Designing a minibinder for a manganese transport regulator

The target is a manganese transport regulator from Eubacteriales bacteria. The site is a mostly helical surface with exposed loops, offering hydrophobic patches, accessible backbone groups and several acidic side chains.

The target sequence is: MKVLESGEDYLETILILQQRGGTVRSVDVAAKMKVSKASVSVAMKNLRAGGYVKMGNNHEIVLTPQGRQLAETMYERHQLFSNILAGLGVDGEVALRDACRIEHALSAESFKALKGYFMKNGVDPPEKEKWTGDAQKT

The starting design is a helical minibinder of 66 residues: SAEKAFFDLLRANSKAHAFLAKNAFDDKKVKAFEQEQVAELRKLGLSDEQVGRFKSAFAAIRKYYQ

Here is the predicted structure of the unmutated complex.
Amino acid sequence: MKVLESGEDYLETILILQQRGGTVRSVDVAAKMKVSKASVSVAMKNLRAGGYVKMGNNHEIVLTPQGRQLAETMYERHQLFSNILAGLGVDGEVALRDACRIEHALSAESFKALKGYFMKNGVDPPEKEKWTGDAQKT
Amino acid sequence: SAEKAFFDLLRANSKAHAFLAKNAFDDKKVKAFEQEQVAELRKLGLSDEQVGRFKSAFAAIRKYYQ
Repeated sequence: MKVLESGEDYLETILILQQRGGTVRSVDVAAKMKVSKASVSVAMKNLRAGGYVKMGNNHEIVLTPQGRQLAETMYERHQLFSNILAGLGVDGEVALRDACRIEHALSAESFKALKGYFMKNGVDPPEKEKWTGDAQKT
Repeated sequence: SAEKAFFDLLRANSKAHAFLAKNAFDDKKVKAFEQEQVAELRKLGLSDEQVGRFKSAFAAIRKYYQ
């Protein structure tokens, strides 16, 4: 069963906030996504129930391995599509907005084919952060 | 060629993502990085219009990480 598109957006946001360093809390997600704390609370409850996040001490949000994999997938898709559209001359704001819409719509099969084409042409995927509970390096 | 320029832009945009993921709030570093990438794109032969595509993308990518 597919996580809702809003859930995928939350997971991607948590990943981006983690890249800044430090702990990610519900207030940080609310600020970044420009949504209410109540909306974040509902979303985190659903994602926790689905096994995508865990709540740590002091309202800390931690991606599970499953949540991280989905977040990284959405992040990679967003980068590829926004970069393609902007490189073709689409306005930057439009390109990123449209990338956000496209990233949820594709099958894994279709994205794998697109990614393969661009990697053959020297367009590398985003660097993965090596972020587990015990290892914090990239 | 137009195809080569397109892939040069894709690679520059990809580098921008990697940089801005960690530096989006540092105005001084952001300005320096943009200037360096613009200079590199011009060295590669991209037109002012194509460099403009990068600048538009760069601003939007910065917002995405802010």

Every structure and every effect on binding described here is predicted by computer, not measured.

At the start, the binder's first helix lays F6, F7 and L10 against a patch that includes target I84 and F118. Its third helix runs past the loop around target G89 and brings binder Y64 and Y65 up to target I16. Each round makes one or more changes to the incumbent, the best design so far.

Round 1 tries R11L in the first helix, and predicted binding is much weaker. The arginine hydrogen-bonds to the backbone of target N121 and lies along G122 and V123, whereas leucine only grazes V123 and D124. Binder R53 also loses touch with target L88. The likely problem is that an exposed stretch of backbone suits a long hydrogen-bond donor, which leucine is not. R11 stays.

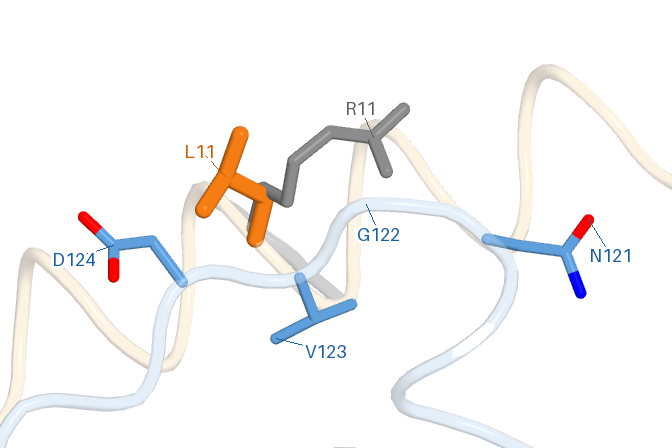
R11L beside target N121, G122, V123 and D124, with the old side chain in gray, the new one in orange and target residues in blue. Throughout, dashed lines are the polar contacts of just the one model drawn; only those that persist from model to model count as bonds in the text.

In round 2, Y64T in the third helix leaves predicted binding about the same. Threonine keeps the backbone hydrogen bond to target K32 but gives up the tyrosine's bond to E12 and its packing against I16, H78 and L96. Elsewhere, binder Y65 loses its backbone bond to target R20, while new bonds join binder S14 to target N83 and the backbone of binder K63 to target K32. These gains may offset the losses. The incumbent stands.

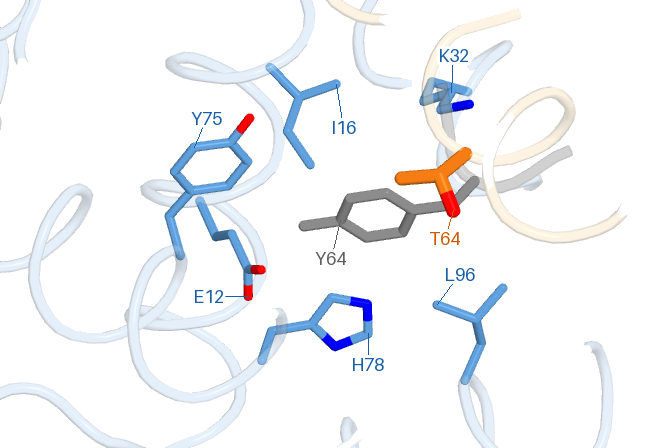
Y64T among target E12, I16, K32, Y75, H78 and L96.

Round 3 puts a larger ring in the same place, Y64W, and predicted affinity hardly moves. Tryptophan retains the packing against target I16, H78 and L96, reaches Y75, and rests against E12 without the hydrogen bond. The binder's first helix gains bonds to target S82 and N83 but loses some contact with V123. The exchange appears to be even, and Y64 is retained.

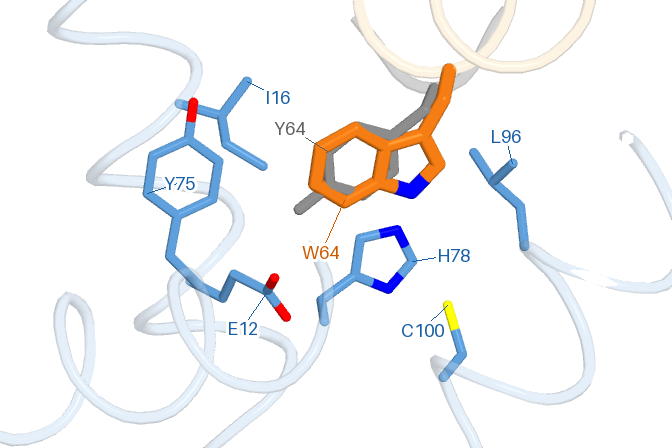
Y64W among target E12, I16, Y75, H78, L96 and C100.

Round 4 pairs K22I in the first helix with A57K in the third, and predicted affinity is far lower. Binder K22 forms a salt bridge with target E129, while isoleucine merely brushes Q19. At position 57, an alanine that scarcely reaches the target becomes a lysine that hydrogen-bonds to S82 and presses on A86. Meanwhile, binder L9 and R53 lose contacts around target G87 and L88. Either the missing salt bridge or crowding by the new lysine could be responsible, and both changes are dropped.

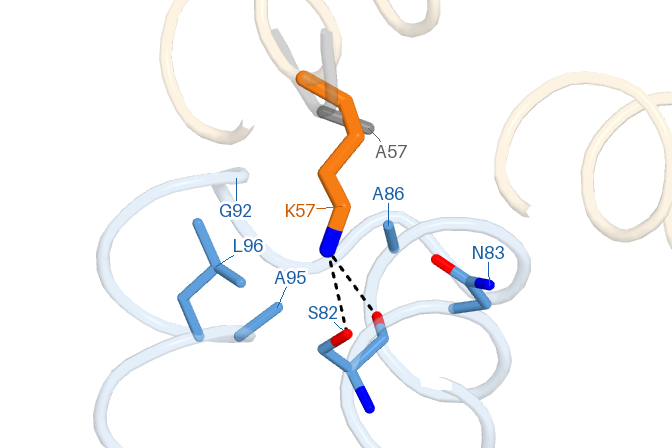
A57K near target S82, N83, A86, G92, A95 and L96.

The two changes of round 5, A39S and S56N, are predicted to improve binding. Position 39, in the second helix, has no lasting contact with the target in either form. In the third helix, asparagine preserves the serine's hydrogen bond to the backbone of target G92 and adds one to D91, although binder A60 slips off target L96. The longer reach of the amide is a plausible explanation, but neither change is tested alone. Both enter the incumbent.

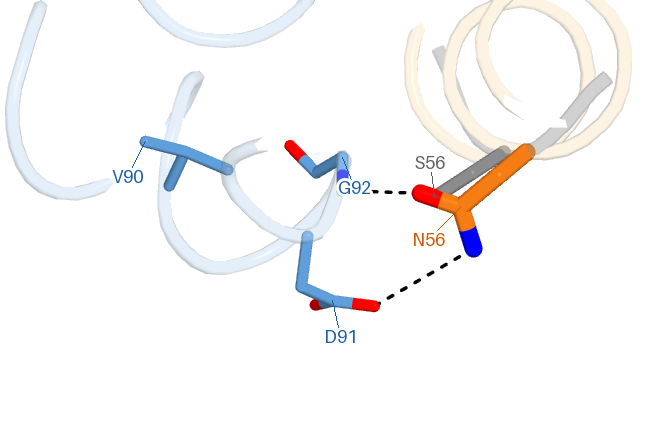
S56N beside target V90, D91 and G92.

Round 6 makes F25V in the loop after the first helix, with predicted binding essentially unchanged. The phenylalanine leans on target R20, and the shorter valine makes no sustained contact. That packing seems to contribute little, and with nothing gained, F25 remains.

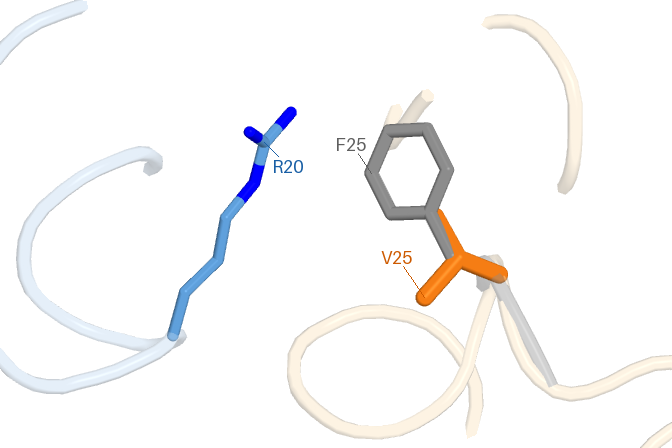
F25V with target R20.

Round 7 combines A60K and K63R in the third helix, and predicted binding is sharply reduced. Binder A60 sits against target G92 and E93, and binder K63 forms a salt bridge with E93. After the changes, K60 takes over that bridge and R63 only skims target K32, while binder Y64 shifts its packing from target L96 to Y75. A long side chain at 60 may disturb how the helix sits, though this round cannot separate the two changes. Neither is kept.

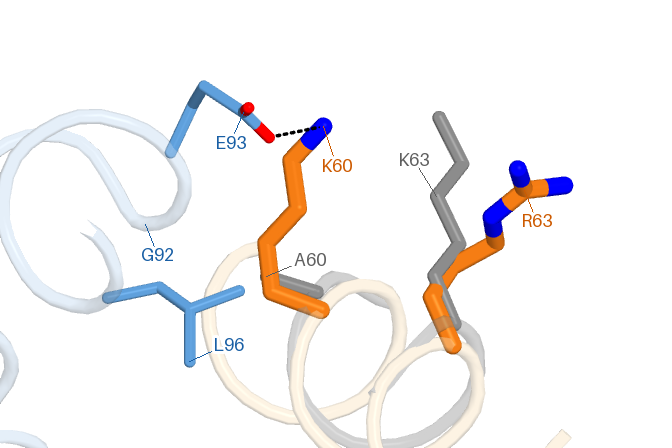
A60K and K63R beside target G92, E93 and L96.

With Q50L in round 8, predicted affinity is higher. This third-helix position makes no persistent contact with the target as either glutamine or leucine, so its own contacts do not explain the result. Farther along, binder Y64 gains a hydrogen bond to target H78. Leucine favors helices and might subtly settle this one, but that is conjecture. L50 is carried forward.

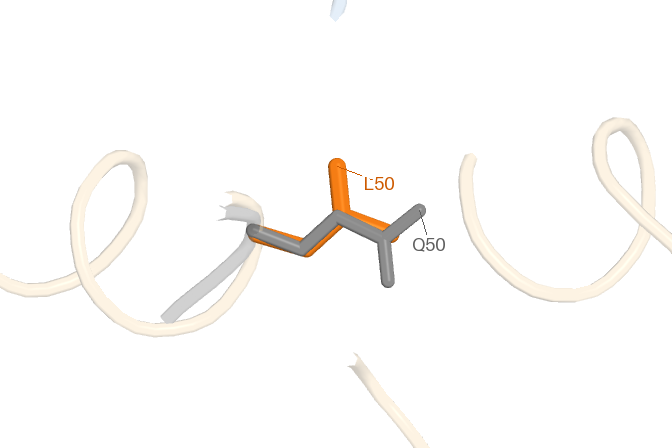
Q50L on the binder, with no target residue close enough to be drawn.

Round 9 brings N13L to the first helix, and predicted binding is stronger. Both side chains rest against target N83, and the only other difference is that binder F6 loses contact with target F118. Since the asparagine makes no hydrogen bond to the target, leucine may supply similar packing without the cost of stripping water from an amide. The incumbent now carries A39S, S56N, Q50L and N13L.

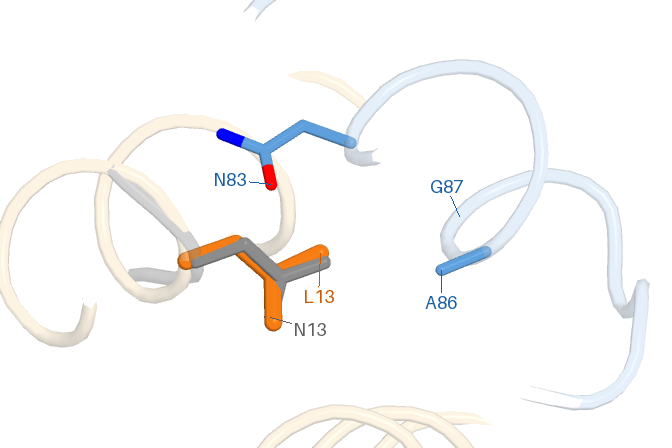
N13L beside target N83, A86 and G87.

In round 10, F7L in the first helix is predicted to impair binding. The phenylalanine touches target Y117, F118 and N121, and leucine keeps F118 and N121 but falls short of Y117. A broad ring probably covers this aromatic patch better than a branched chain does, so F7 stays.

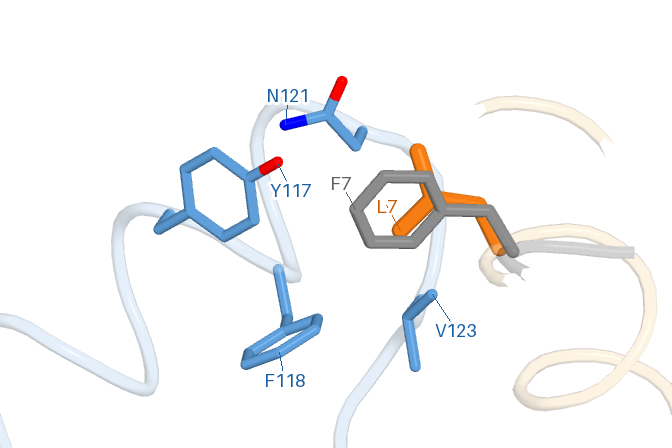
F7L with target Y117, F118, N121 and V123.

Round 11 tests I61E in the third helix, and predicted affinity is much lower. In the incumbent, the isoleucine makes only glancing contact with target N83 and L96, as does the glutamate that replaces it. Binder S14 loses a hydrogen bond to target N83, and binder H17 gains one to target S82. These shifts hardly account for so large an effect. A charge may be costly in a sheltered spot, or may upset the binder's own packing. The change is discarded.

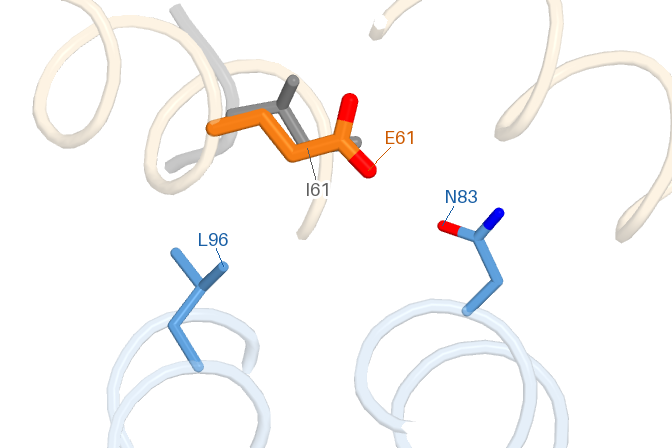
I61E near target N83 and L96.

Round 12 tries R53Y, also in the third helix, and predicted binding is far weaker. Arginine hydrogen-bonds to the backbone of target G87 and lies against G89. Tyrosine packs against L88 and G89 but makes no such bond. Target G87 ends a helix, where free backbone carbonyls tend to welcome a positively charged donor, and extra packing seems a poor substitute. R53 is retained.

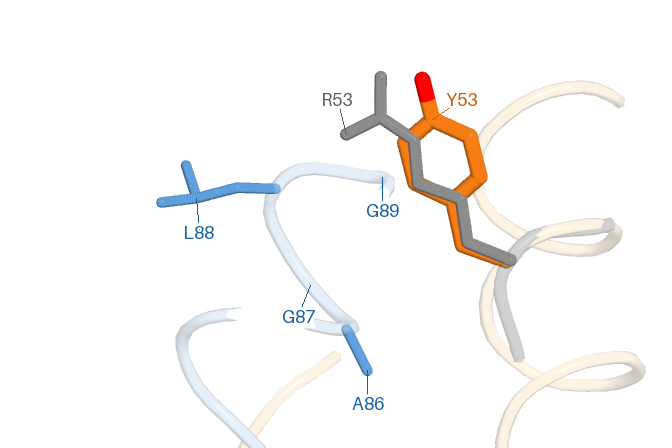
R53Y beside target A86, G87, L88 and G89.

R11G and Q66Y arrive together in round 13, and predicted binding is reduced. Glycine gives up the arginine's hydrogen bond to target N121 and its contact with G122 and V123, and it may also loosen the first helix. At the binder's tail, position 66 bonds to target R20 through its backbone with either side chain. The loss of R11 is the likelier cause, in line with round 1, though the share due to Q66Y is unknown. The incumbent stands.

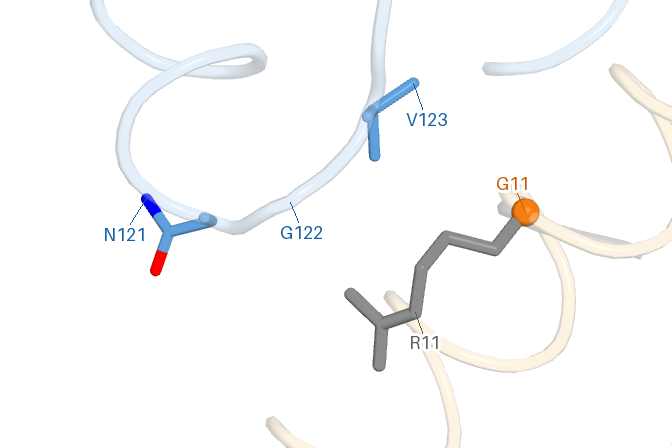
R11G beside target N121, G122 and V123.

Round 14 makes K63R alone, and predicted affinity is about level. Arginine keeps the lysine's salt bridge to target E93, so either positive side chain appears to serve. This points to A60K, alone or in combination with K63R, as the trouble in round 7, although the incumbent has changed since then. K63 stays.

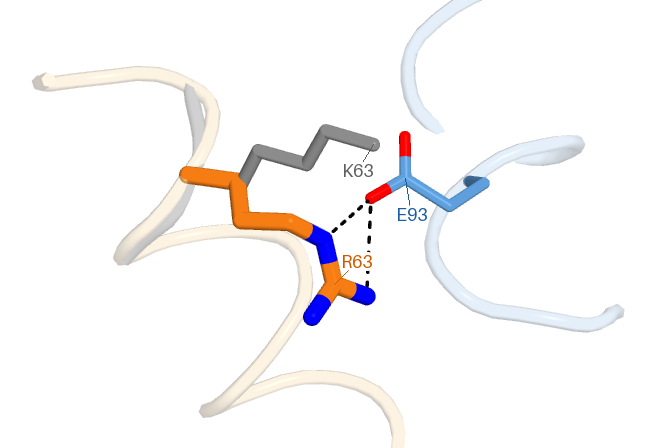
K63R with target E93.

In round 15, S14D in the first helix gives weaker predicted binding. Serine hydrogen-bonds to target N83. Aspartate does too, and adds bonds to Q79 and the backbone of D124, while binder F7 picks up target V123. The contacts alone would suggest a gain. Perhaps partly burying a negative charge near the acidic target D124 costs more than the new bonds return. S14 is kept.

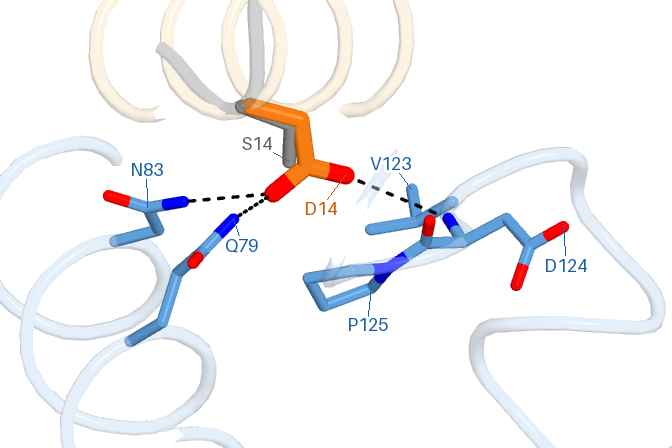
S14D among target Q79, N83, V123, D124 and P125.

Round 16 joins L13Y to R53Y, and predicted affinity is lower. Y53 again lacks the hydrogen bond to target G87. Binder Y13 keeps the contact with target N83, spreads onto A86 and G87, and bonds to the backbone of A86. Binder F6 regains target F118, while binder L9 loses target G87. The drop is smaller than with R53Y alone, suggesting that Y13 partly compensates, but its effect alongside R53 is untested. Neither change is adopted.

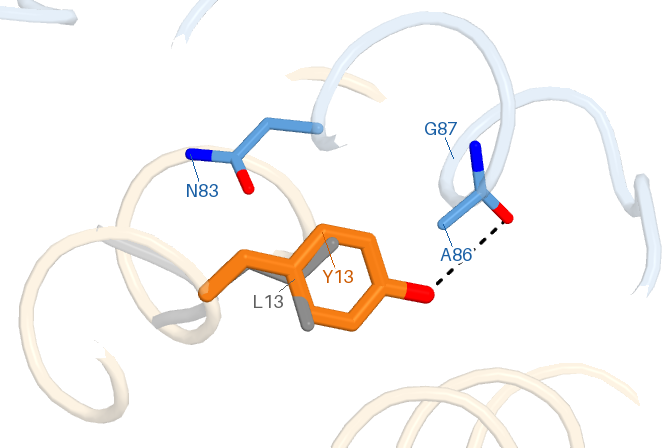
L13Y beside target N83, A86 and G87.

Round 17 tries A21S in the first helix, and predicted binding is much the same. Alanine and serine both sit against target Q19, and the added hydroxyl finds no hydrogen-bond partner on the target. A21 remains.

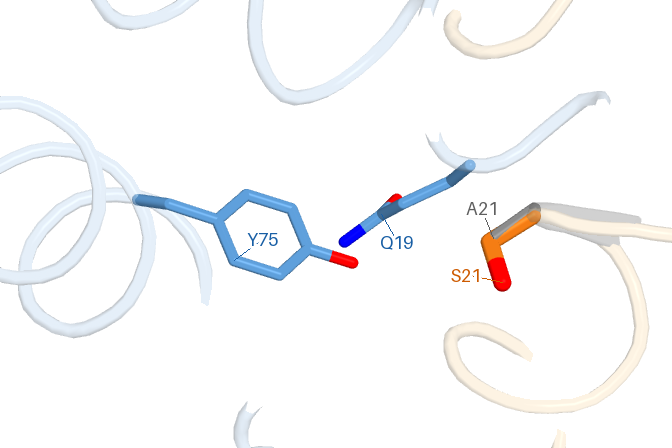
A21S near target Q19 and Y75.

The best design overall is the incumbent from round 9, carrying N13L, A39S, Q50L and S56N. Its predicted binding is much stronger than that of the starting design, and its interface is modelled with confidence.

Its sequence is: SAEKAFFDLLRALSKAHAFLAKNAFDDKKVKAFEQEQVSELRKLGLSDELVGRFKNAFAAIRKYYQ

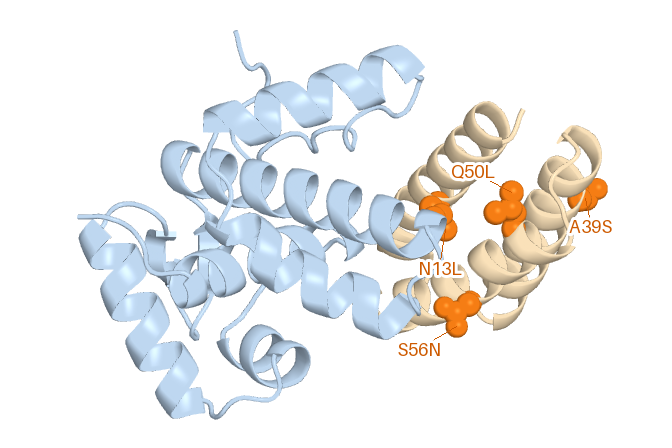
The whole final complex, with the target in pale blue, the binder in pale orange and the side chains that differ from the start as orange spheres.

Against this target, the predictions favor hydrophobic packing flanked by side chains that hydrogen-bond to exposed backbone. On the binder's first helix, that means an aromatic F7 against target Y117 and F118, and leucine over asparagine at 13. Binder F6 and L10 pack nearby and Y65 meets target I16, though none of these is varied. Binder R11 and R53 appear especially valuable, reaching the backbone of target N121 and G87 respectively. Along the third helix, the favored design has an asparagine at 56 for target D91 and G92, a small residue at 60, lysine or arginine at 63 for target E93, and hydrophobic residues at 50 and 61, even though those two have little or no contact with the target.

Binder positions 21, 25 and 64 tolerate the substitutions tried, with no predicted gain. The predictions argue against replacing R11 or R53, shrinking F7 to leucine, or placing an acid at 14 or 61. On the less direct evidence of paired changes, they also favor keeping the salt bridge from binder K22 to target E129 and avoiding lysine in place of the alanines at 57 and 60.